# Shaping an antibody against the RAD23 ubiquitin-like domain

Target, the ubiquitin-like domain of the *Dictyostelium discoideum* UV excision repair protein RAD23 homolog: MKVTIKNINKEIYVFEVNGDLTVAELKNLISEKHNQTPSWQTLIYSGKILEDKRTLESYNITDSGFIVMMIKKPRE

Starting antibody Fv: VH: QVQLVQSGAEVKKPGASVKVSCKASGYTSDVYLMNWVRQAPGQGLEWMGWIIPLLDDTDYAQKVQGRVTMTADTSTSTAYMDLRSLRSDDTAVYYCAREVFYLHGPDMDVWGQGTTVTVSS VL: DIVMTQTPLSLSVTPGQPASISCKSSQSVVLKSGITYLYWYLQKPGQPPQLLIYELSNRFSGVPDRFSGSGSGTDFTLKISRVEAEDVGIYYCMQDLNGRATFGQGTKVEIK

Here is the predicted structure of the unmutated complex.
């Protein structure tokens, strides 16, 4: 399935993945390709914050939709 | 169908603070930014920042960084902009403006009526 | 931040005649996705701004087809093919690359 991600800073990422991919695994793919630390990522779909342990298909994500991503660096 | 209703006009002295409210009525998308934009008399539009109510996350314009706090109360569908250490050049109409976070689409498409804040000694 | 520069700052137009407003950005407002984060707003007298054009050239819902946006790189144009009395007000270009919006100075459009 095609997963489209839009960062709040307007960057768009596209991945070809299986629906059984977990949210944690997706965050790792984003980290590998775009150097965004996984623990700093918040992913949102249909108003829900995506939980690391759940699969993408469990959120009913479709090819026509997109995931919102926010990067929040912890304070020092 | 979505409407933004702001609190009434304020008159303040230099050094004071003001807190403007913006209440959403009607349907509101699950993921949106509430932007704050001000306009000094006879001047253009100046973006001040936004809040994402779902995340309680903010970004502020450099000019107001350190003096502004944006908050939201999701239970009342109300966003707030608190501007501190007011100066006379903060005299402006303050707008809230909703931005639904689309892949492709509108930016700030629904605006509040504006709140006049006058800062005078 | 990205500086947006509009010309002219004031425009007086005979009804039914075309109008053209230029907007220049201090740097590109196009992401590698190809999306141009350029927007046009109209502020009618005594009203908050209203969206006219989004993402360079798309008319917002309810906006008449006499309004069109175009441009590339750092140079953008709003055209009104035939100005009507209801079109008076101040026009702003805006960029929202990176989520930190900046506006042009505004162009006041009047009927003469």
């Amino acid at each position: 399935m095609k997963v489209t991600i839009k960062n709040i800073n307007k960057e768009i990422y596209v991945f070809e993945v299986n629906g059984d991919l977990t949210v944690a695994e997706l965050k790792n793919l984003i980290s590998e390709k775009h150097n965004q630390t996984p623990s700093w990522q918040t992913l949102i779909y249909s108003g829900k914050i995506l939980e690391d342990k759940r699969t993408l298909e469990s959120y009913n994500i479709t090819d026509s939709g997109f995931i919102v991503m926010m990067i929040k660096k912890p304070r020092e | 169908q979505v409407q933004l209703v702001q609190s009434g006009a304020e008159v303040k002295k230099p050094g004071a603070s003001v807190k403007v409210s913006c209440k959403a009525s009607g349907y509101t998308s699950d993921v949106y930014l509430m932007n704050w934009v001000r306009q000094a008399p006879g001047q253009g539009l100046e973006w001040m920042g936004w809040i994402i109510p779902l995340l309680d996350d903010t970004d502020y314009a450099q000019k107001v960084q350190g003096r502004v706090t944006m908050t939201a109360d999701t239970s009342t569908s109300t966003a707030y902009m608190d501007l501190r250490s007011l100066r006379s050049d903060d005299t402006a109409v303050y707008y809230c403006a909703r931005e639904v976070f689309y892949l492709h689409g509108p930016d700030m498409d629904v605006w509040g009526q504006g709140t006049t804040v006058t800062v005078s000694s | 931040d990205i500086v947006m520069t509009q010309t002219p700052l004031s425009l007086s137009v005979t009804p039914g005649q075309p109008a053209s407003i230029s907007c220049k950005s201090s740097q590109s407002v196009v992401l590698k996705s190809g999306i141009t984060y350029l927007y046009w707003y109209l502020q009618k007298p005594g009203q908050p701004p209203q969206l006219l054009i989004y993402e360079l050239s798309n008319r917002f819902s309810g906006v008449p087809d006499r309004f069109s946006g175009s441009g590339s790189g750092t140079d953008f144009t709003l055209k009104i093919s035939r100005v009507e009395a209801e079109d008076v007000g101040i026009y702003y270009c805006m960029q929202d690359l990176n989520g930190r919006a900046t506006f042009g100075q505004g162009t006041k459009v009047e009927i003469k």

The site has two parts. Target Ile8, Ile44, Ile49, Phe66, Val68 and Met70 form a hydrophobic face, covered by the heavy-chain loops. Beside it lies the target's polar Asn9, Lys10 and Glu11 stretch, where Lys10 forms salt bridges with heavy-chain Glu99 and Asp107 and light-chain Asp96.

Numbering is sequential along each chain. All structures and binding outcomes here are computed, not measured.

## 1. Heavy-chain L33F/Y102R

Problem: What do a ring in CDR-H1 and a positive charge in CDR-H3 do?

Solution: Predicted affinity rises, and both mutations are kept. Heavy-chain Phe33 rests against target Ile8, which leucine only grazed. Heavy-chain Arg102 retains tyrosine's backbone hydrogen bond to target Lys6. Neither mutation can be credited alone.

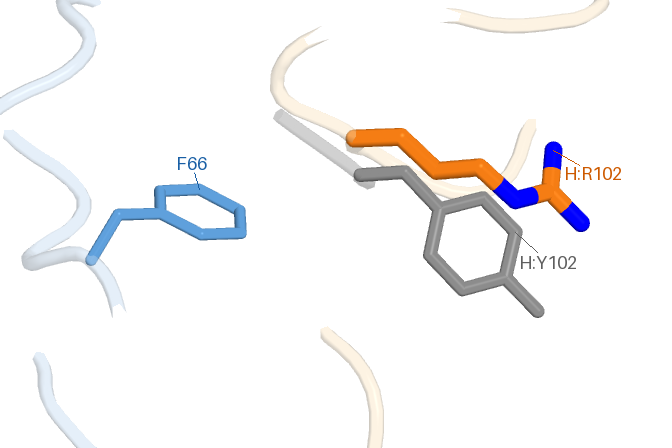
Heavy-chain Y102R near target Phe66, with the old side chain gray, the new one orange and the target blue. Here and below, any dashes link polar atoms that lie close in one sampled model; only those that persist from model to model count as bonds in the text.

## 2. Heavy-chain L54F/L103A

Problem: Can one leucine grow while another shrinks?

Solution: Predicted affinity falls sharply, and no reliable pose emerges. Heavy-chain Leu54 had touched target Ile44 and Gly47, while heavy-chain Leu103 covered target Thr4, Lys6, Ile12 and Phe66. Alanine may leave a gap, or phenylalanine may crowd its neighbours.

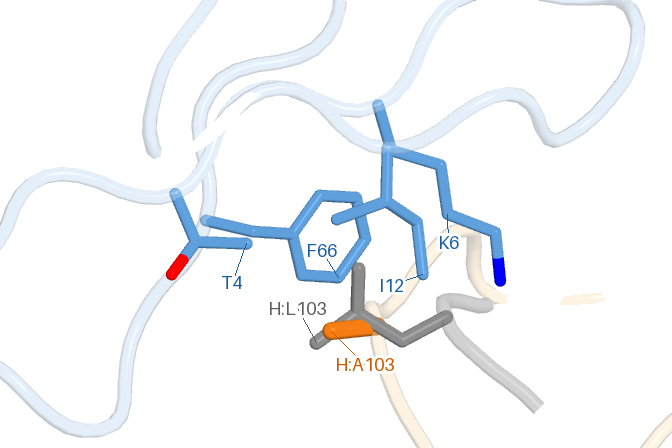
Heavy-chain L103A with target Thr4, Lys6, Ile12 and Phe66.

## 3. Light-chain L31Y/N98H

Problem: Do aromatic rings suit the polar stretch?

Solution: This pair is predicted to weaken binding. Light-chain Tyr31 trades leucine's contact with target Lys10 for Glu11 and Ile12, hydrogen-bonding to the latter's backbone. Light-chain residue 98 stays peripheral. More contacts evidently need not mean a better fit.

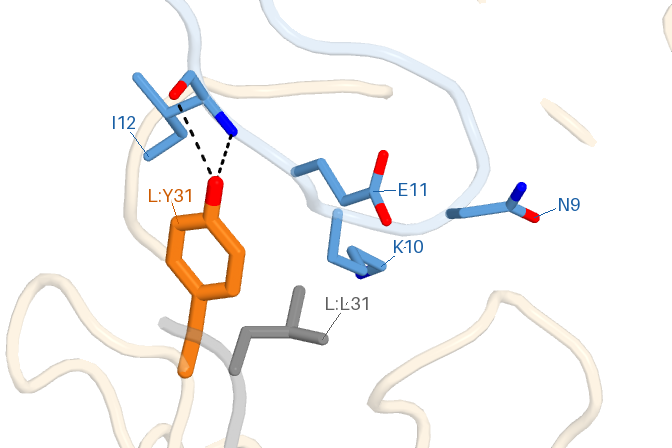
Light-chain L31Y beside target Asn9 through Ile12.

## 4. Heavy-chain L54I, light-chain D96L

Problem: What if a branch moves and an acid turns hydrophobic?

Solution: Predicted affinity falls. Heavy-chain residue 54 loses target Ile44, and light-chain residue 96 loses its salt bridge to target Lys10. These losses probably outweigh a new contact between heavy-chain Ile52 and target Met70.

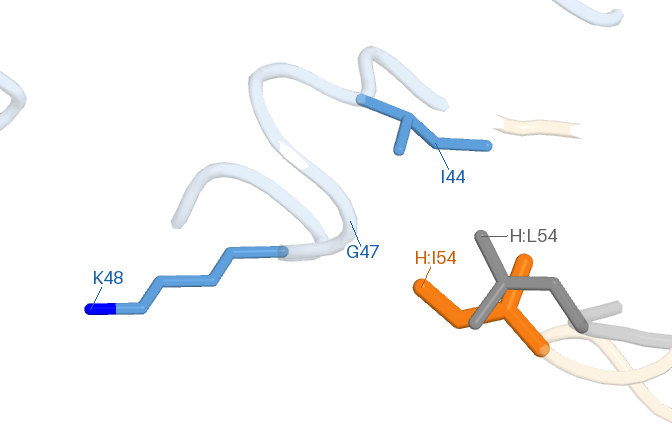
Heavy-chain L54I with target Ile44, Gly47 and Lys48.

## 5. Heavy-chain F101Y/R102K

Problem: How much do two conservative mutations matter?

Solution: They are predicted to be severely damaging, leaving the antibody's placement uncertain. Heavy-chain Phe101 had lain against target Lys6, Asn7, Ile8, Phe66 and Val68. Burying a hydroxyl there could be costly, but no contacts establish the cause.

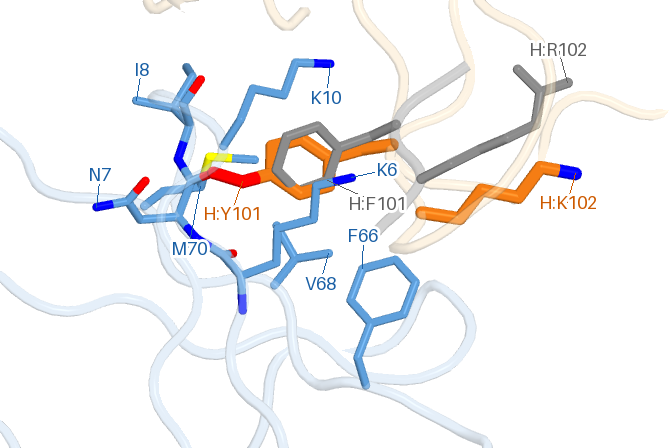
Heavy-chain F101Y/R102K with target Lys6, Ile8, Phe66 and Val68.

## 6. Heavy-chain L55W/L103Y

Problem: Does the hydrophobic face prefer large aromatics?

Solution: The mutant is predicted to diminish binding greatly, and yields no dependable complex. Heavy-chain Leu55 had met target Ile44 and Met70, and heavy-chain Leu103 the patch around target Phe66. Either ring may be the wrong shape.

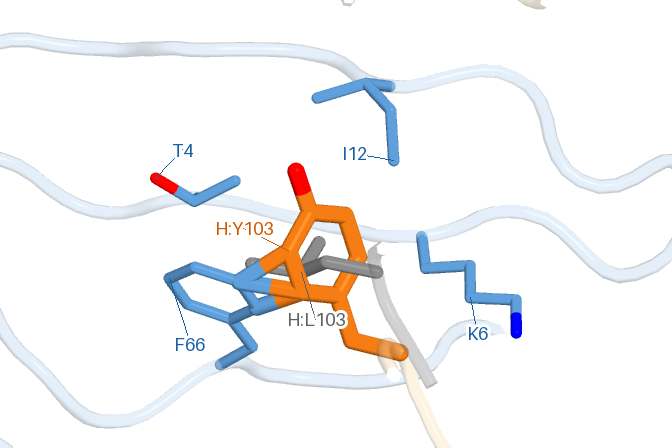
Heavy-chain L103Y with target Thr4, Lys6, Ile12 and Phe66.

## 7. Heavy-chain L103I, light-chain D96A

Problem: What about leucine's isomer, alongside an acid trimmed to alanine?

Solution: Predicted affinity falls steeply, and the pose is unresolved. Light-chain Ala96 cannot form aspartate's salt bridge with target Lys10. Heavy-chain Ile103 branches nearer the backbone than leucine and may fit less well.

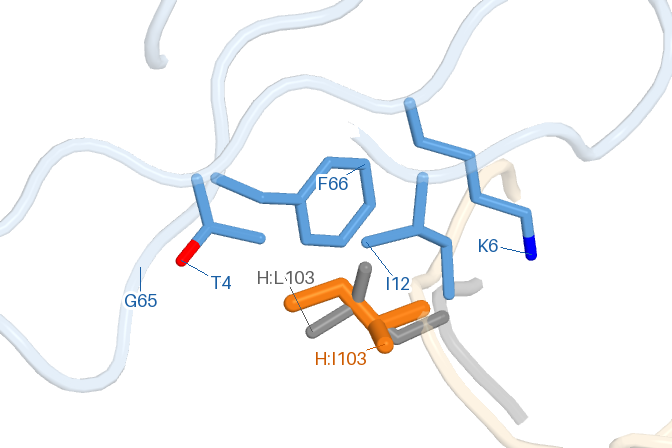
Heavy-chain L103I with target Thr4, Lys6, Ile12 and Phe66.

## 8. Heavy-chain L103S, light-chain Y37W

Problem: How does a small polar residue fare with a larger ring?

Solution: The combination is predicted to weaken binding drastically, with no trustworthy pose. Serine presumably forfeits heavy-chain Leu103's hydrophobic packing, while tryptophan may crowd target Lys10 where light-chain Tyr37 lay.

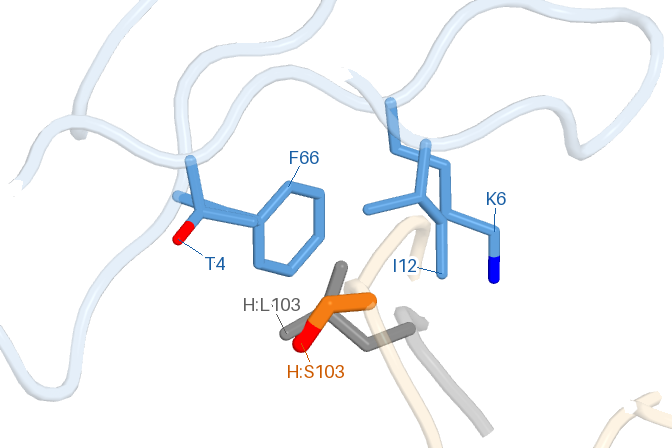
Heavy-chain L103S with target Thr4, Lys6, Ile12 and Phe66.

## 9. Light-chain L31N/Y37L

Problem: What happens when CDR-L1 gains an amide and sheds a ring?

Solution: This is predicted to boost binding, giving the best design so far. Light-chain Leu31 simply leaned on target Lys10; asparagine hydrogen-bonds to the backbone of target Asn9 and Lys10, plausibly a better match for exposed peptide groups. Light-chain Leu37 still touches target Lys10, and light-chain Lys32 gains a backbone hydrogen bond to target Glu11. Several heavy-chain contacts also shift.

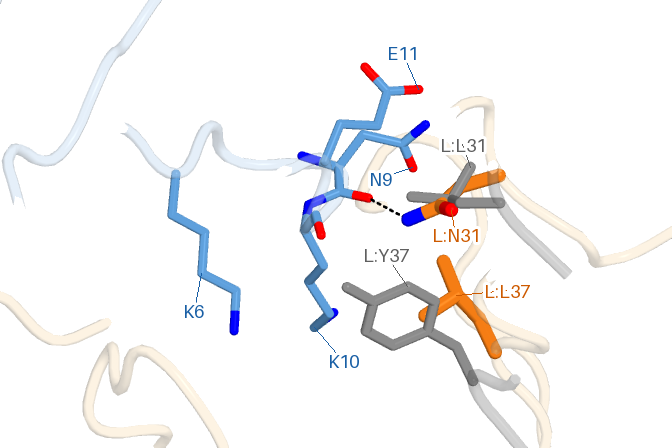
Light-chain L31N/Y37L with target Lys6, Asn9, Lys10 and Glu11.

## 10. Heavy-chain R102I, light-chain G99L

Problem: Should both CDR3 loops be more hydrophobic?

Solution: Predicted affinity falls. Heavy-chain residue 102 keeps its backbone bond to target Lys6. Light-chain Leu99 reaches target Ile8, but heavy-chain Trp50 loses that residue, and light-chain Asn98 loses a hydrogen bond to target Asn9. Replacing glycine may distort the loop.

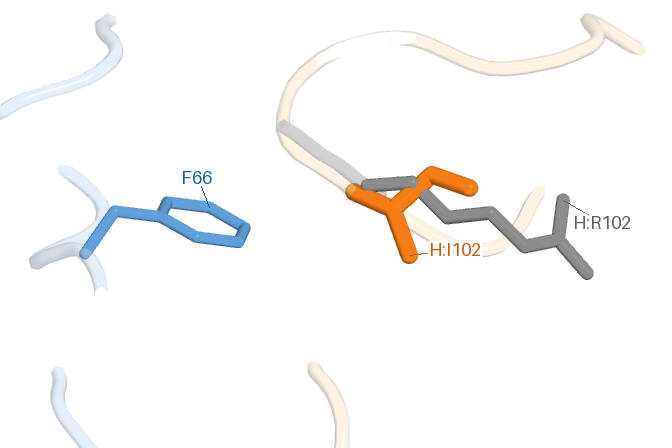
Heavy-chain R102I near target Phe66.

## 11. Heavy-chain L55V, light-chain I35W

Problem: What follows from moving bulk between the chains?

Solution: The exchange is predicted to be damaging. Heavy-chain Val55 keeps target Ile49 and Met70 but falls short of Ile44. Light-chain Trp35 meets target Lys10 and Ile12, where isoleucine made little contact, apparently without compensating.

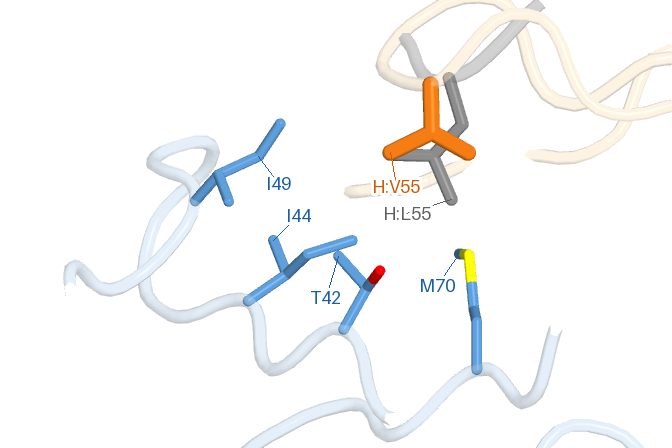
Heavy-chain L55V with target Thr42, Ile44, Ile49 and Met70.

## 12. Heavy-chain W50L/D107Q

Problem: How do a smaller hydrophobe and a neutral amide compare?

Solution: They are predicted to diminish binding. Heavy-chain Leu50 finds no lasting contact where tryptophan met target Ile8. Heavy-chain Gln107 still touches target Lys10, without the salt bridge. Either loss could be responsible.

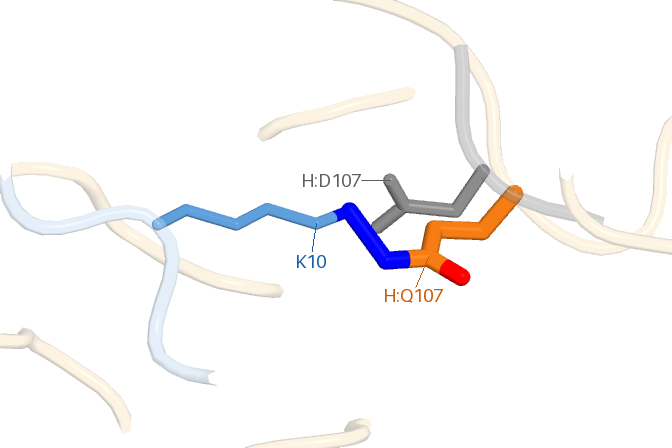
Heavy-chain D107Q beside target Lys10.

## 13. Light-chain N31E/N98D

Problem: Would target Lys10 welcome two more acids nearby?

Solution: Predicted affinity falls. Neither acid forms a salt bridge, and both asparagines' hydrogen bonds to the target disappear. Heavy-chain contacts with target Ile44 also thin out. Repulsion from target Glu11 may contribute.

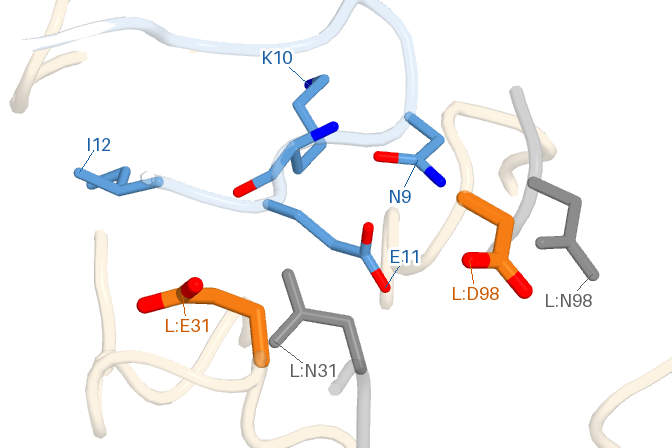
Light-chain N31E/N98D beside target Asn9 through Ile12.

## 14. Heavy-chain I52F, light-chain K32R

Problem: What comes of enlarging a residue on each chain?

Solution: The pair is predicted to strengthen binding and is carried forward. Heavy-chain Phe52 spans target Ile44 and Met70, whereas isoleucine reached only Met70. Light-chain Arg32 keeps target Glu11 and adds a hydrogen bond to the backbone of target His34. The extra reach seems to outweigh some packing lost elsewhere.

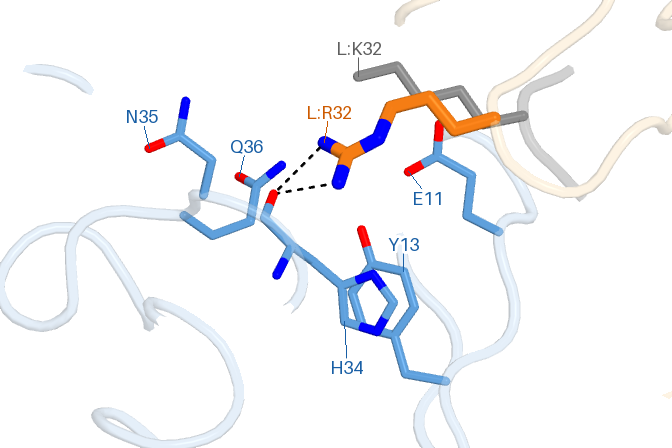
Light-chain K32R with target Glu11, Tyr13 and His34.

## 15. Heavy-chain F33L, light-chain N98L

Problem: What if leucine returns to CDR-H1 and also enters CDR-L3?

Solution: This is predicted to be advantageous, and both mutations stay. Heavy-chain Leu33 keeps target Ile8 but releases Met70. Light-chain Leu98 preserves the bond to target Asn9, made through its own backbone. Heavy-chain Phe101 loses target Asn7 and Ile8, so the contacts do not explain the gain.

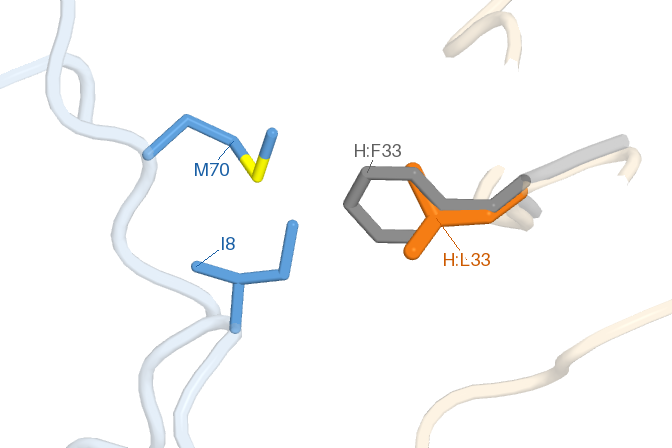
Heavy-chain F33L with target Ile8 and Met70.

## 16. Heavy-chain F52L, light-chain R32K

Problem: Is it enough to conserve hydrophobicity and charge?

Solution: Predicted affinity falls against the best design so far. Heavy-chain Leu52 loses target Ile44, and light-chain Lys32 loses the bond to target His34. As in mutant 14, reach appears to matter, though the two effects remain unseparated.

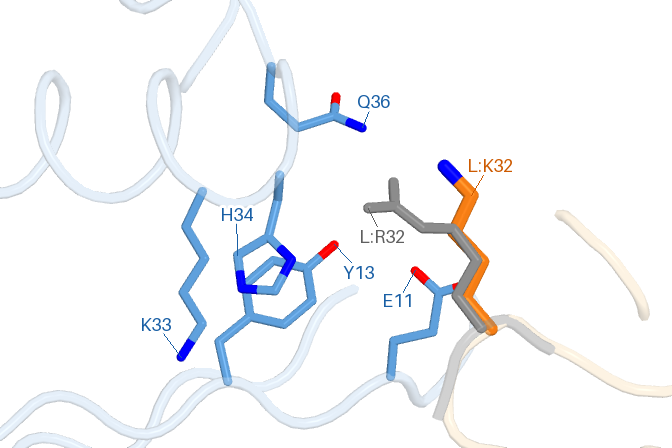
Light-chain R32K with target Glu11, Tyr13 and His34.

## 17. Heavy-chain F101Y/D107P

Problem: How does CDR-H3 take a hydroxyl and a proline?

Solution: The mutant is predicted to weaken binding. Heavy-chain Tyr101 keeps target Val68 and trades Phe66 for Ile8. Heavy-chain Pro107 gives up salt bridges to target Lys6 and Lys10, a likely cost. A pose survives here, so tyrosine alone may not explain mutant 5.

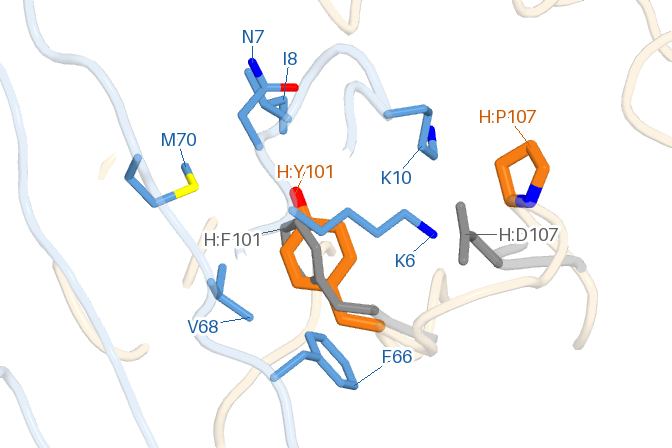
Heavy-chain F101Y/D107P with target Lys6, Ile8, Lys10, Phe66 and Val68.

## 18. Heavy-chain F101W/D107Y

Problem: And with larger rings at those same positions?

Solution: Predicted affinity falls sharply. Heavy-chain Trp101 gains target Lys6, Asn7 and Ile8 but leaves Phe66, and heavy-chain Tyr107 loses both salt bridges. Light-chain Arg32 also loses its hydrogen bonds to target Glu11 and His34, suggesting a wider disturbance.

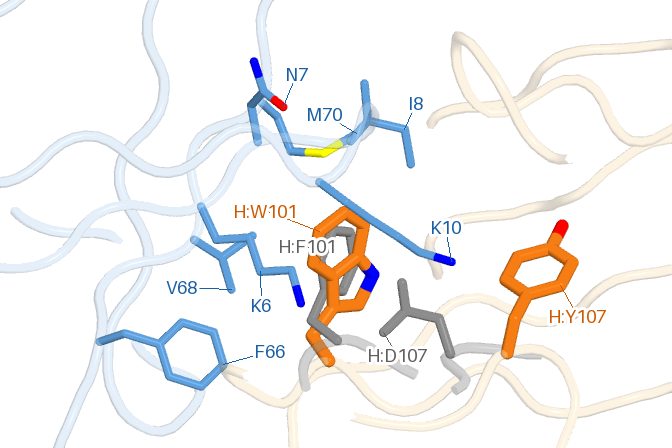
Heavy-chain F101W/D107Y with target Lys6, Ile8, Lys10, Phe66 and Val68.

## What does this target want?

Mutant 15 is the best overall, with predicted affinity far above the start. It carries heavy-chain I52F/Y102R and light-chain L31N/K32R/Y37L/N98L.

Final design: VH: QVQLVQSGAEVKKPGASVKVSCKASGYTSDVYLMNWVRQAPGQGLEWMGWIFPLLDDTDYAQKVQGRVTMTADTSTSTAYMDLRSLRSDDTAVYYCAREVFRLHGPDMDVWGQGTTVTVSS VL: DIVMTQTPLSLSVTPGQPASISCKSSQSVVNRSGITLLYWYLQKPGQPPQLLIYELSNRFSGVPDRFSGSGSGTDFTLKISRVEAEDVGIYYCMQDLLGRATFGQGTKVEIK

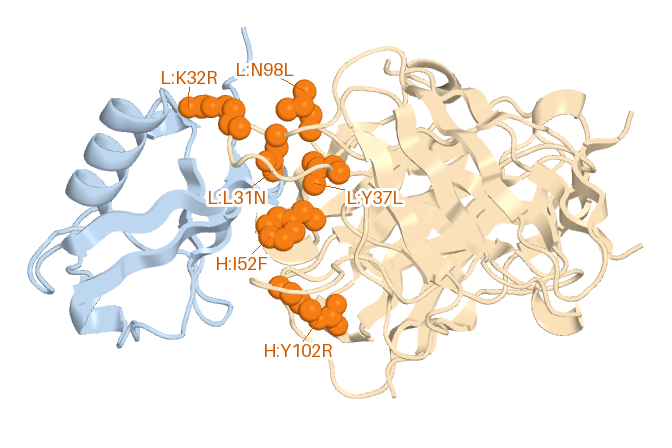
The final complex, with the target pale blue, the antibody pale orange and side chains that differ from the start as orange spheres.

Because mutations come in pairs, preferences at single positions are inferences. Over the hydrophobic face, the predictions favor aromatic heavy-chain Trp50, Phe52 and Phe101, with leucines at heavy-chain 54, 55 and 103. Every mutant replacing Leu103, which covers target Ile12 and Phe66, fares far worse.

Around target Lys10, they favor three acids: heavy-chain Glu99 and Asp107 and light-chain Asp96. Nearby they favor hydrogen-bond donors, with light-chain Asn31 and Arg32 reaching the backbone of target Asn9 and His34 respectively.

The predictions argue against removing the salt bridges, adding acids near target Glu11, resizing or rebranching those three leucines, and enlarging heavy-chain Phe101, even when the replacement touches more of the target.